Side-chain replacements in a minibinder against a DUF4160 domain-containing protein

The target is a DUF4160 domain-containing protein from Bacteroidota.

Target sequence: MNFGTKHIKIMIYAADHPPPHCHVIRKGVETRVVIPTLEILTGPKLTKEEEAMILEKIEDLCDAFDKFNPDQHIENE

Starting binder sequence: SAAKRLQKLIVKILMKFVKMHRRLRKKYGKKMGKIMARLMLKFLAKVRKVKRKLAKGLSLKKAKKMVRKLAKEFEKDVKKEAKKMQ

This is the structural model for those sequences.
Amino acid sequence: MNFGTKHIKIMIYAADHPPPHCHVIRKGVETRVVIPTLEILTGPKLTKEEEAMILEKIEDLCDAFDKFNPDQHIENE
Amino acid sequence: SAAKRLQKLIVKILMKFVKMHRRLRKKYGKKMGKIMARLMLKFLAKVRKVKRKLAKGLSLKKAKKMVRKLAKEFEKDVKKEAKKMQ
Repeated sequence: MNFGTKHIKIMIYAADHPPPHCHVIRKGVETRVVIPTLEILTGPKLTKEEEAMILEKIEDLCDAFDKFNPDQHIENE
Repeated sequence: SAAKRLQKLIVKILMKFVKMHRRLRKKYGKKMGKIMARLMLKFLAKVRKVKRKLAKGLSLKKAKKMVRKLAKEFEKDVKKEAKKMQ
């Protein structure tokens, strides 16, 4: 499920690698971002707009990560 | 390592803030949700500075104290904004 917009996608995947993170995808470029700290795992830095989008949805992103990755919990990372 | 120990504290605090974000957005609506996101960005920016100081030799004890002080400042700011919503 996309938590972002059509142009700036924010995705949570199942069976993902630790630490807990989301994927920001825009113009074919992917950034993997730790939640809730917003540290960059891979890819280019986030814009301020992208960071704000993540934090406005942070509740849903954390819930989705824990649901789709039940062997991991954000508070354990 | 000191970095991992500080990170665990930061994550614990941030998850507390995520729970506050949910409660306050449900109580006061979308405007409060946006305010909470902005305050969390402010907190993260300041915490990133503490993490850089730790990497340059600041003690873990001092770094934790700084992060806890920043968390108290965040909570104070949240109370101010919530009061405006009443």

All structures here, and all judgments of whether a change strengthens, weakens or maintains binding, are computed rather than measured.

The first variant makes the replacement L44→W in the binder's second helix, and is predicted to bind far worse than the starting design, which serves as the reference. L44 rests against T37 and L38 in a target loop. With tryptophan there is no reliable model of the complex, possibly because the double ring is too large for the space beside that loop. The leucine stays.

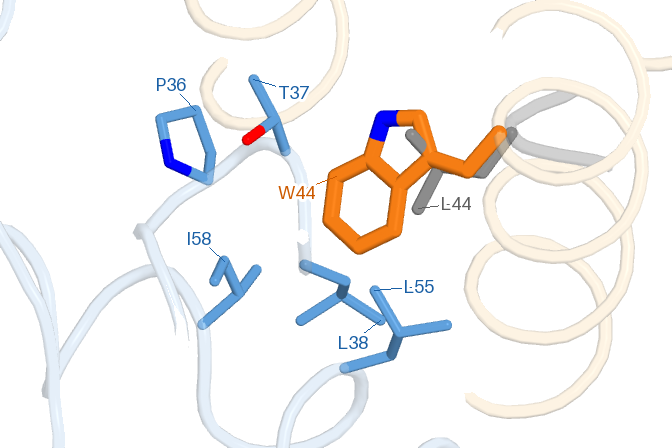
L44→W near target P36, T37, L38, L55 and I58, with the old side chain in gray, the new one in orange and target residues in blue. The close-ups each come from a single predicted structure, whose polar contacts are dashed; a bond that most other predictions lack is treated as absent in the text.

Combining M15→F, V18→I and R38→L gives a better predicted binder. In the first helix, F15 keeps methionine's contacts with target P36, I74 and E75 but loses C62, while the longer I18 adds target P36 to valine's partners, I58 and E59. Binder position 38 makes no lasting contact in either form, and binder V11 loses touch with target I74. Larger nonpolar side chains may fill the surface around P36 more fully, though no replacement can be credited alone. All three enter the new reference.

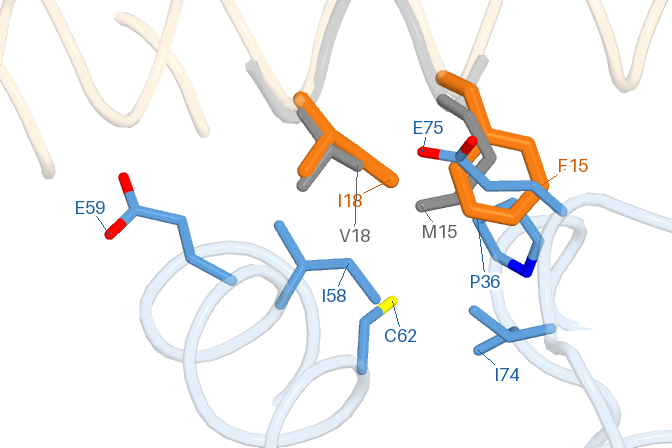
M15→F and V18→I with target P36, I58, E59, C62, I74 and E75.

A variant with L14→H, R25→Q and R48→D is computed to be highly unfavorable. In the reference, L14 lies against target P36 and T37, while R25 and R48 form salt bridges with target E59 and E51. The variant cannot be placed on the target with confidence. It makes a nonpolar contact more polar, removes one positive charge and reverses another, and any of these could be responsible. None is kept.

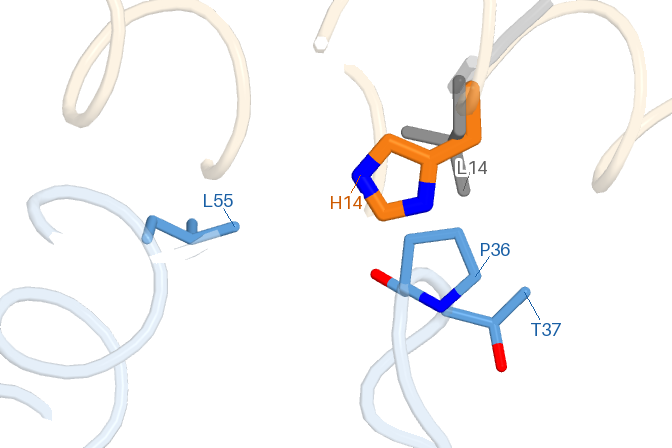
L14→H beside target P36, T37 and L55.

With A45→I alone, the design is predicted to bind better. A45, in the second helix, has no stable contact with the target, and isoleucine only grazes target K48. So small a contact hardly explains the gain, although the larger side chain might also improve packing within the binder. I45 joins the reference.

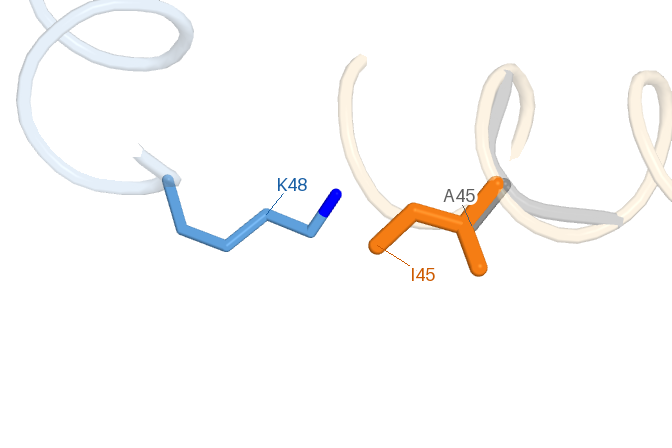
A45→I beside target K48.

The pair F15→W and K34→V leaves predicted binding essentially unchanged. W15 keeps phenylalanine's contacts with target P36, I74 and E75 and also reaches C62. In the second helix, V34 only brushes target E56, which lysine lay against, and binder R25 gains a salt bridge with target D60. Position 15 seems to have room for a larger ring, though a gain at one site could hide a loss at the other. The reference stays as it is.

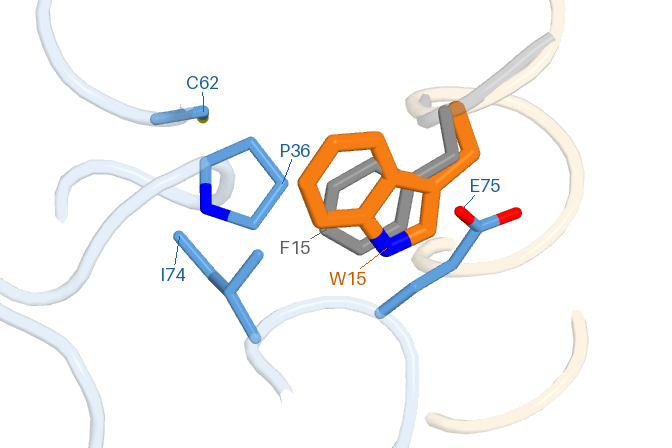
F15→W among target P36, C62, I74 and E75.

Making F15→K by itself yields a poorer predicted binder. Lysine still lies along target I74 and E75 and forms hydrogen bonds to their backbone, but it loses the contact with P36. The new bonds apparently do not make up for a broad nonpolar ring that spans both parts of the target. F15 is retained.

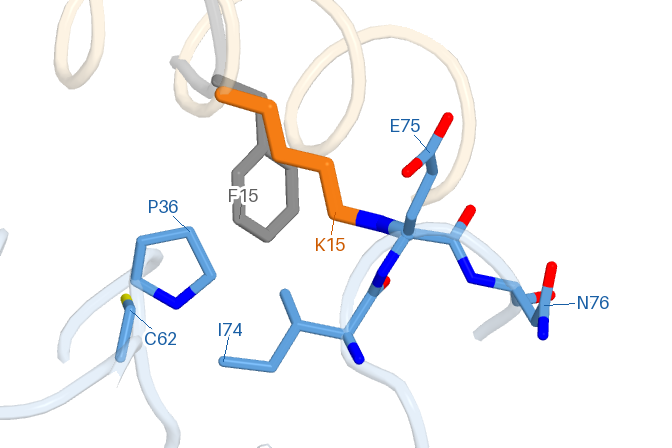
F15→K with target P36, C62, I74, E75 and N76.

The replacement L44→F is computed to be strongly unfavorable. In the current reference, L44 sits between the target loop residues T37 and L38 and the helix residue L55. As with tryptophan, the modelled complex becomes unreliable. Both aromatic side chains are hydrophobic, so the likely problem is their size and flat shape in a space that suits leucine. L44 remains.

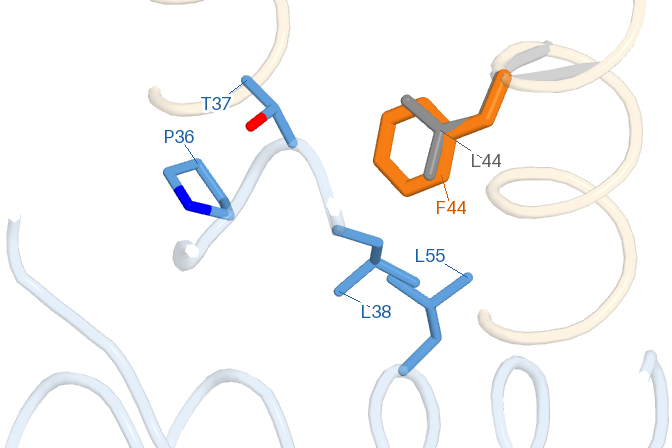
L44→F, overlaid on the reference complex, with target P36, T37, L38 and L55.

Together, L14→E and F15→L make a much poorer predicted binder. These neighbors both cover target P36 in the reference, with L14 also touching T37, and F15 also touching I74 and E75. No dependable binding arrangement emerges for the variant. Burying a carboxylate against proline would be costly, and leucine covers less surface than phenylalanine, but the two effects cannot be separated. Both replacements are dropped.

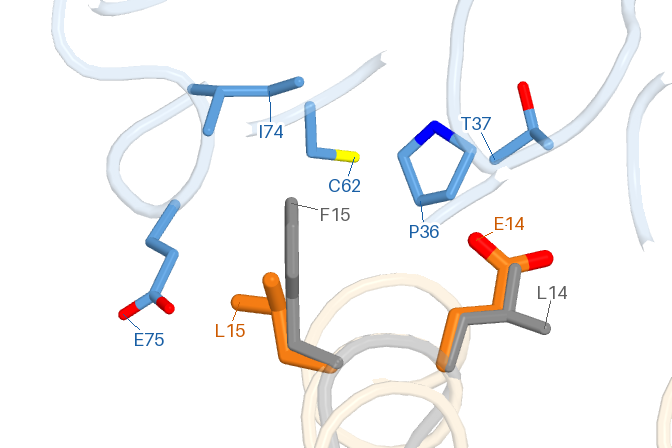
L14→E and F15→L, overlaid on the reference complex, with target P36, T37, C62, I74 and E75.

The variant carrying R22→I and R48→E is predicted to bind much worse. R22, in the first helix, lies against target E59, shares a backbone hydrogen bond with it and forms a salt bridge with target D63. R48, in the second helix, pairs with target E51. The variant's position on the target is uncertain, plausibly because it gives up both salt bridges and brings a negative charge close to E51. Both arginines stay.

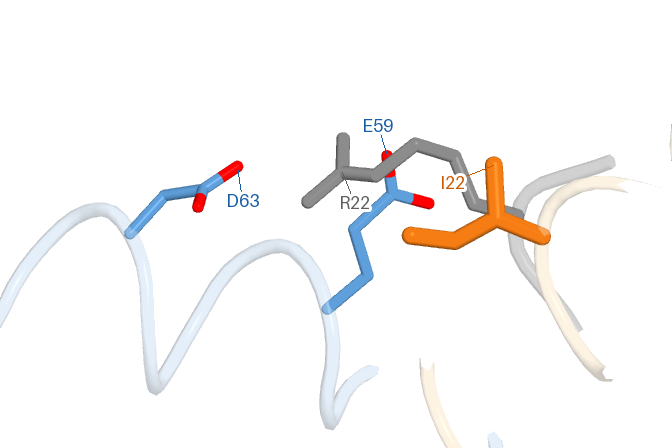
R22→I near target E59 and D63.

Introducing R22→Q, A37→F and R48→E is also computed to be very unfavorable, with no trustworthy model of the complex. Glutamine can form hydrogen bonds but lacks the charge that pairs R22 with target D63, and position 48 again turns acidic. Binder A37 lies close against target L55 and E56, where a phenyl ring might not fit. With three possible causes, the reference keeps all three residues.

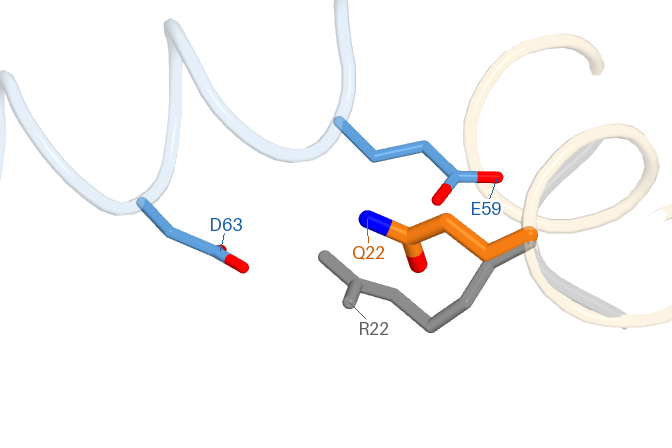
R22→Q, overlaid on the reference complex, with target E59 and D63.

The set I10→V, F15→N and H21→Q produces a far poorer predicted binder, which sits differently on the target. Position 10 makes no lasting contact before or after. N15 leaves the target patch of P36, I74 and E75 and only skims L55, while Q21 lies against target T37 instead of hydrogen bonding to E59 as histidine does. Loss of the ring at 15 is a plausible cause, given the lysine result, but is not isolated here. The set is discarded.

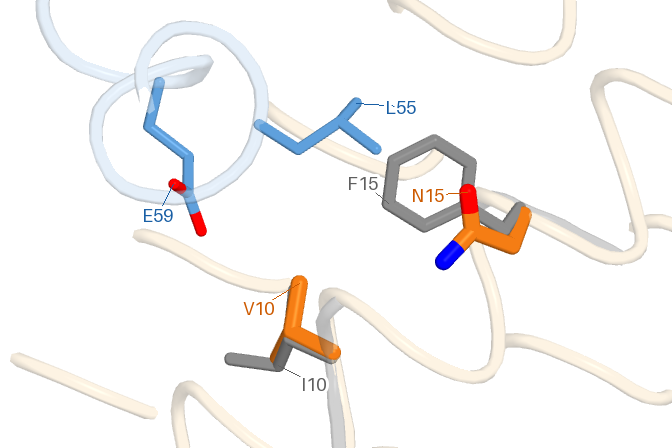
I10→V and F15→N, with the reference binder overlaid on the variant complex, and target L55 and E59.

With K19→Y, R22→N and K34→E, the binder is predicted to bind far worse, and its placement is unresolved. In the reference, K19 only just reaches target E75, R22 engages target E59 and D63, and K34 lies against target E56. The variant removes three positive charges that face acidic residues and adds a negative one, which probably weakens the electrostatic match. Nothing is carried forward.

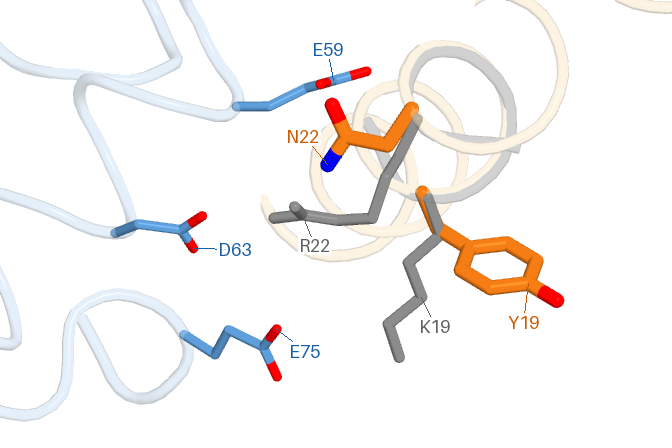
K19→Y and R22→N, overlaid on the reference complex, with target E59, D63 and E75.

The replacements Q7→N and H21→Q, both in the first helix, are computed to be favorable. The shorter N7 loses glutamine's hydrogen bond to target E39 and only lightly touches T37 and E39. Q21 trades histidine's contacts with target E59 for a hydrogen bond to the backbone of L55.

Nearby binder residues adjust as well. F15 gains target C62, I18 loses P36, and R25 forms a hydrogen bond to the backbone of E56. R22 exchanges its backbone bond with E59 and its salt bridge with D63 for a salt bridge with E59. The gain may reflect this reseating of the helix, and cannot be assigned to either replacement. It does show that Q21, present in an earlier, poorer variant, is acceptable in this setting. N7 and Q21 enter the reference.

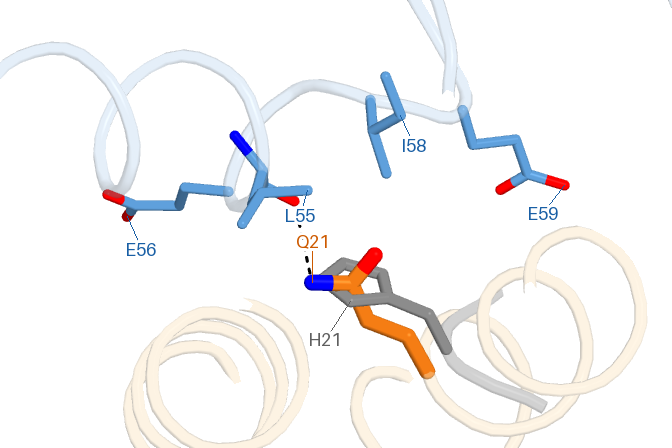
H21→Q with target L55, E56, I58 and E59.

Pairing R22→N with L41→K gives a much poorer predicted binder that adopts a different position on the target. N22 makes no lasting contact, whereas arginine forms the salt bridge with target E59. L41, in the second helix, lies against target E51 and L55, but K41 ends up against P36. Losing the charge pair, or putting a charge against the nonpolar L55, could each explain the shift. Neither replacement is adopted.

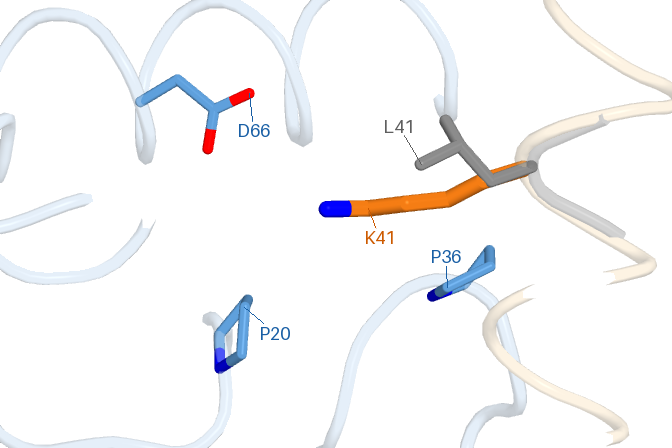
L41→K, with the reference binder overlaid on the variant complex, and target P20, P36 and D66.

The combination of R52→A, M66→Q and E73→Q is computed to be roughly neutral. Binder position 52 is in the second helix, and 66 and 73 are in the third. None has a stable contact with the target before or after, which probably explains the tolerance. The reference is unchanged.

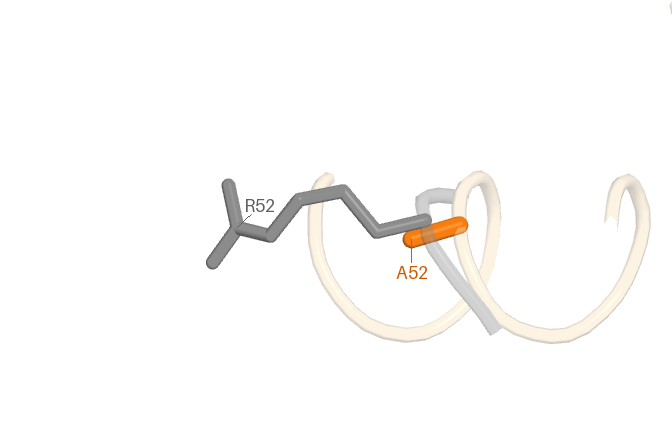
R52→A, with no target residue close enough to be drawn.

A variant with N7→R and F15→K is predicted to bind far worse and has no reliable bound arrangement. N7 sits at the edge of target T37 and E39, while F15 now covers target P36, C62, I74 and E75. Lysine at 15 was already unfavorable alone. The larger loss here may come from R7 or from the changed reference, so an arginine near E39 cannot be assumed to help. N7 and F15 stay.

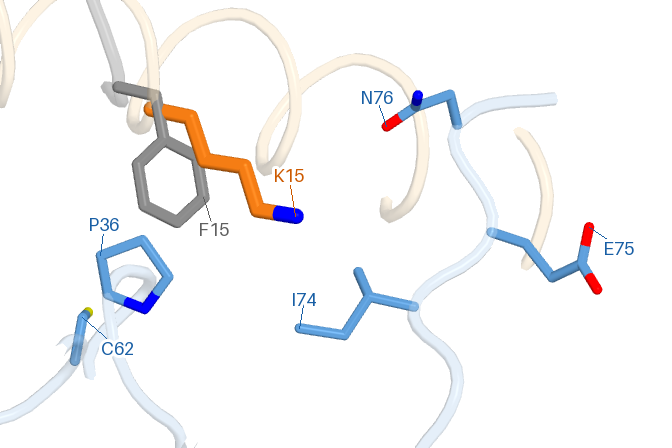
F15→K among target P36, C62, I74, E75 and N76.

Making F15→L and K34→D together is computed to be highly unfavorable, and the complex cannot be modelled with confidence. Leucine may cover less of the target patch from P36 to E75 than the ring does, and aspartate puts a negative charge where lysine meets target E56. Leucine at 15 has only appeared alongside a new acidic residue, so its own effect is uncertain. Both are set aside.

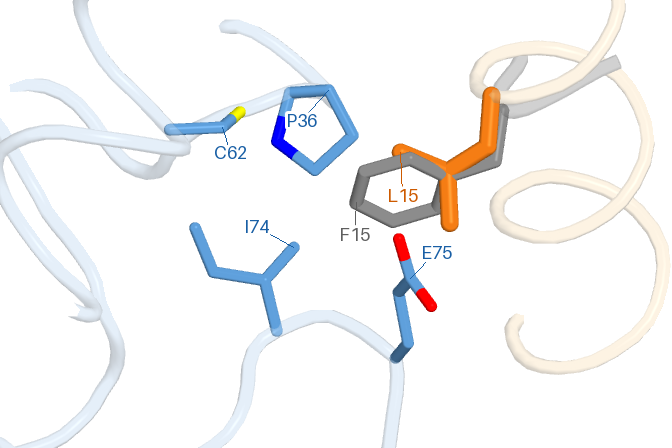
F15→L with target P36, C62, I74 and E75.

The variant with R22→Q, K34→M and M40→S is a far poorer predicted binder, again without a dependable placement. It removes the positive charges facing target E59 and E56, and swaps M40, which lies against target L55, for a small polar side chain. Either kind of loss could matter. The reference is retained.

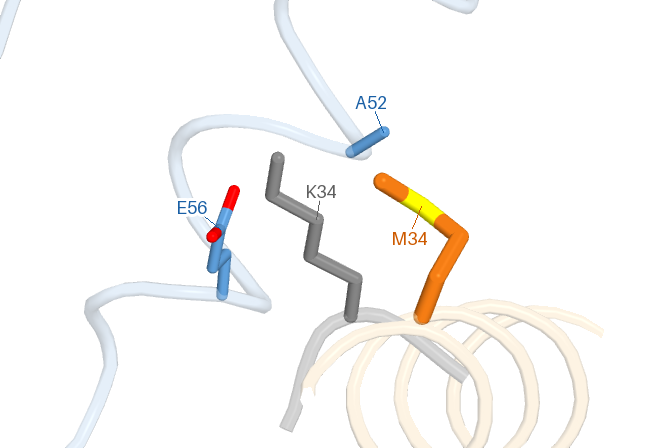
K34→M near target A52 and E56.

The best design overall is the reference carrying Q7→N, M15→F, V18→I, H21→Q, R38→L and A45→I. It is predicted to bind far better than the starting design, and its interface is modelled with confidence.

Final binder sequence: SAAKRLNKLIVKILFKFIKMQRRLRKKYGKKMGKIMALLMLKFLIKVRKVKRKLAKGLSLKKAKKMVRKLAKEFEKDVKKEAKKMQ

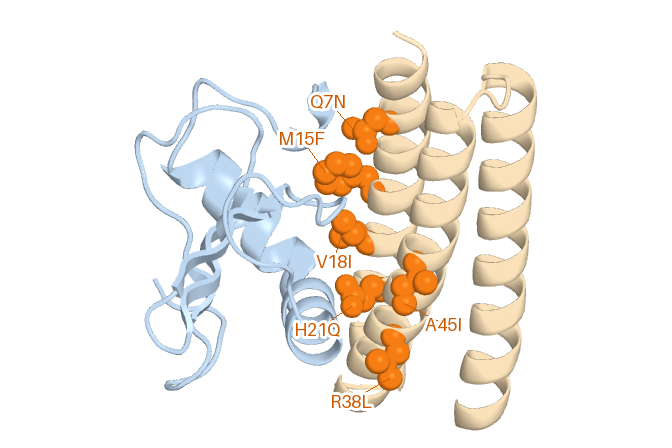
The whole final complex, with the target in pale blue, the binder in pale orange and side chains that differ from the start as orange spheres.

For this target, the predictions favor a closely fitted nonpolar center supplied by the binder's first two helices. Binder V11, L14 and F15 cover target P36, and I18 meets I58 and E59. Position 15, which also reaches target C62, I74 and E75, suits a large nonpolar side chain: phenylalanine is in the best design, tryptophan appears tolerated, and lysine is predicted to bind worse. Binder A37, M40, L41 and L44 surround target L55. The evidence is clearest at 44, where leucine is favored and both aromatic replacements are strongly disfavored. Isoleucine is preferred to alanine at 45, despite little direct contact.

Around that center, the predictions favor positive and hydrogen-bonding side chains facing an acidic rim. Binder R22, K34, R48 and K51 meet target E59, E56, E51 and E39, respectively, while Q21 and R25 bond to the target backbone at L55 and E56. Every variant that replaces R22 or R48 is a far poorer predicted binder, though each carries other replacements too. The changes to avoid are aromatic bulk at 44, polar or charged side chains in the nonpolar center, loss of those arginines, and acidic residues opposite the target's glutamates.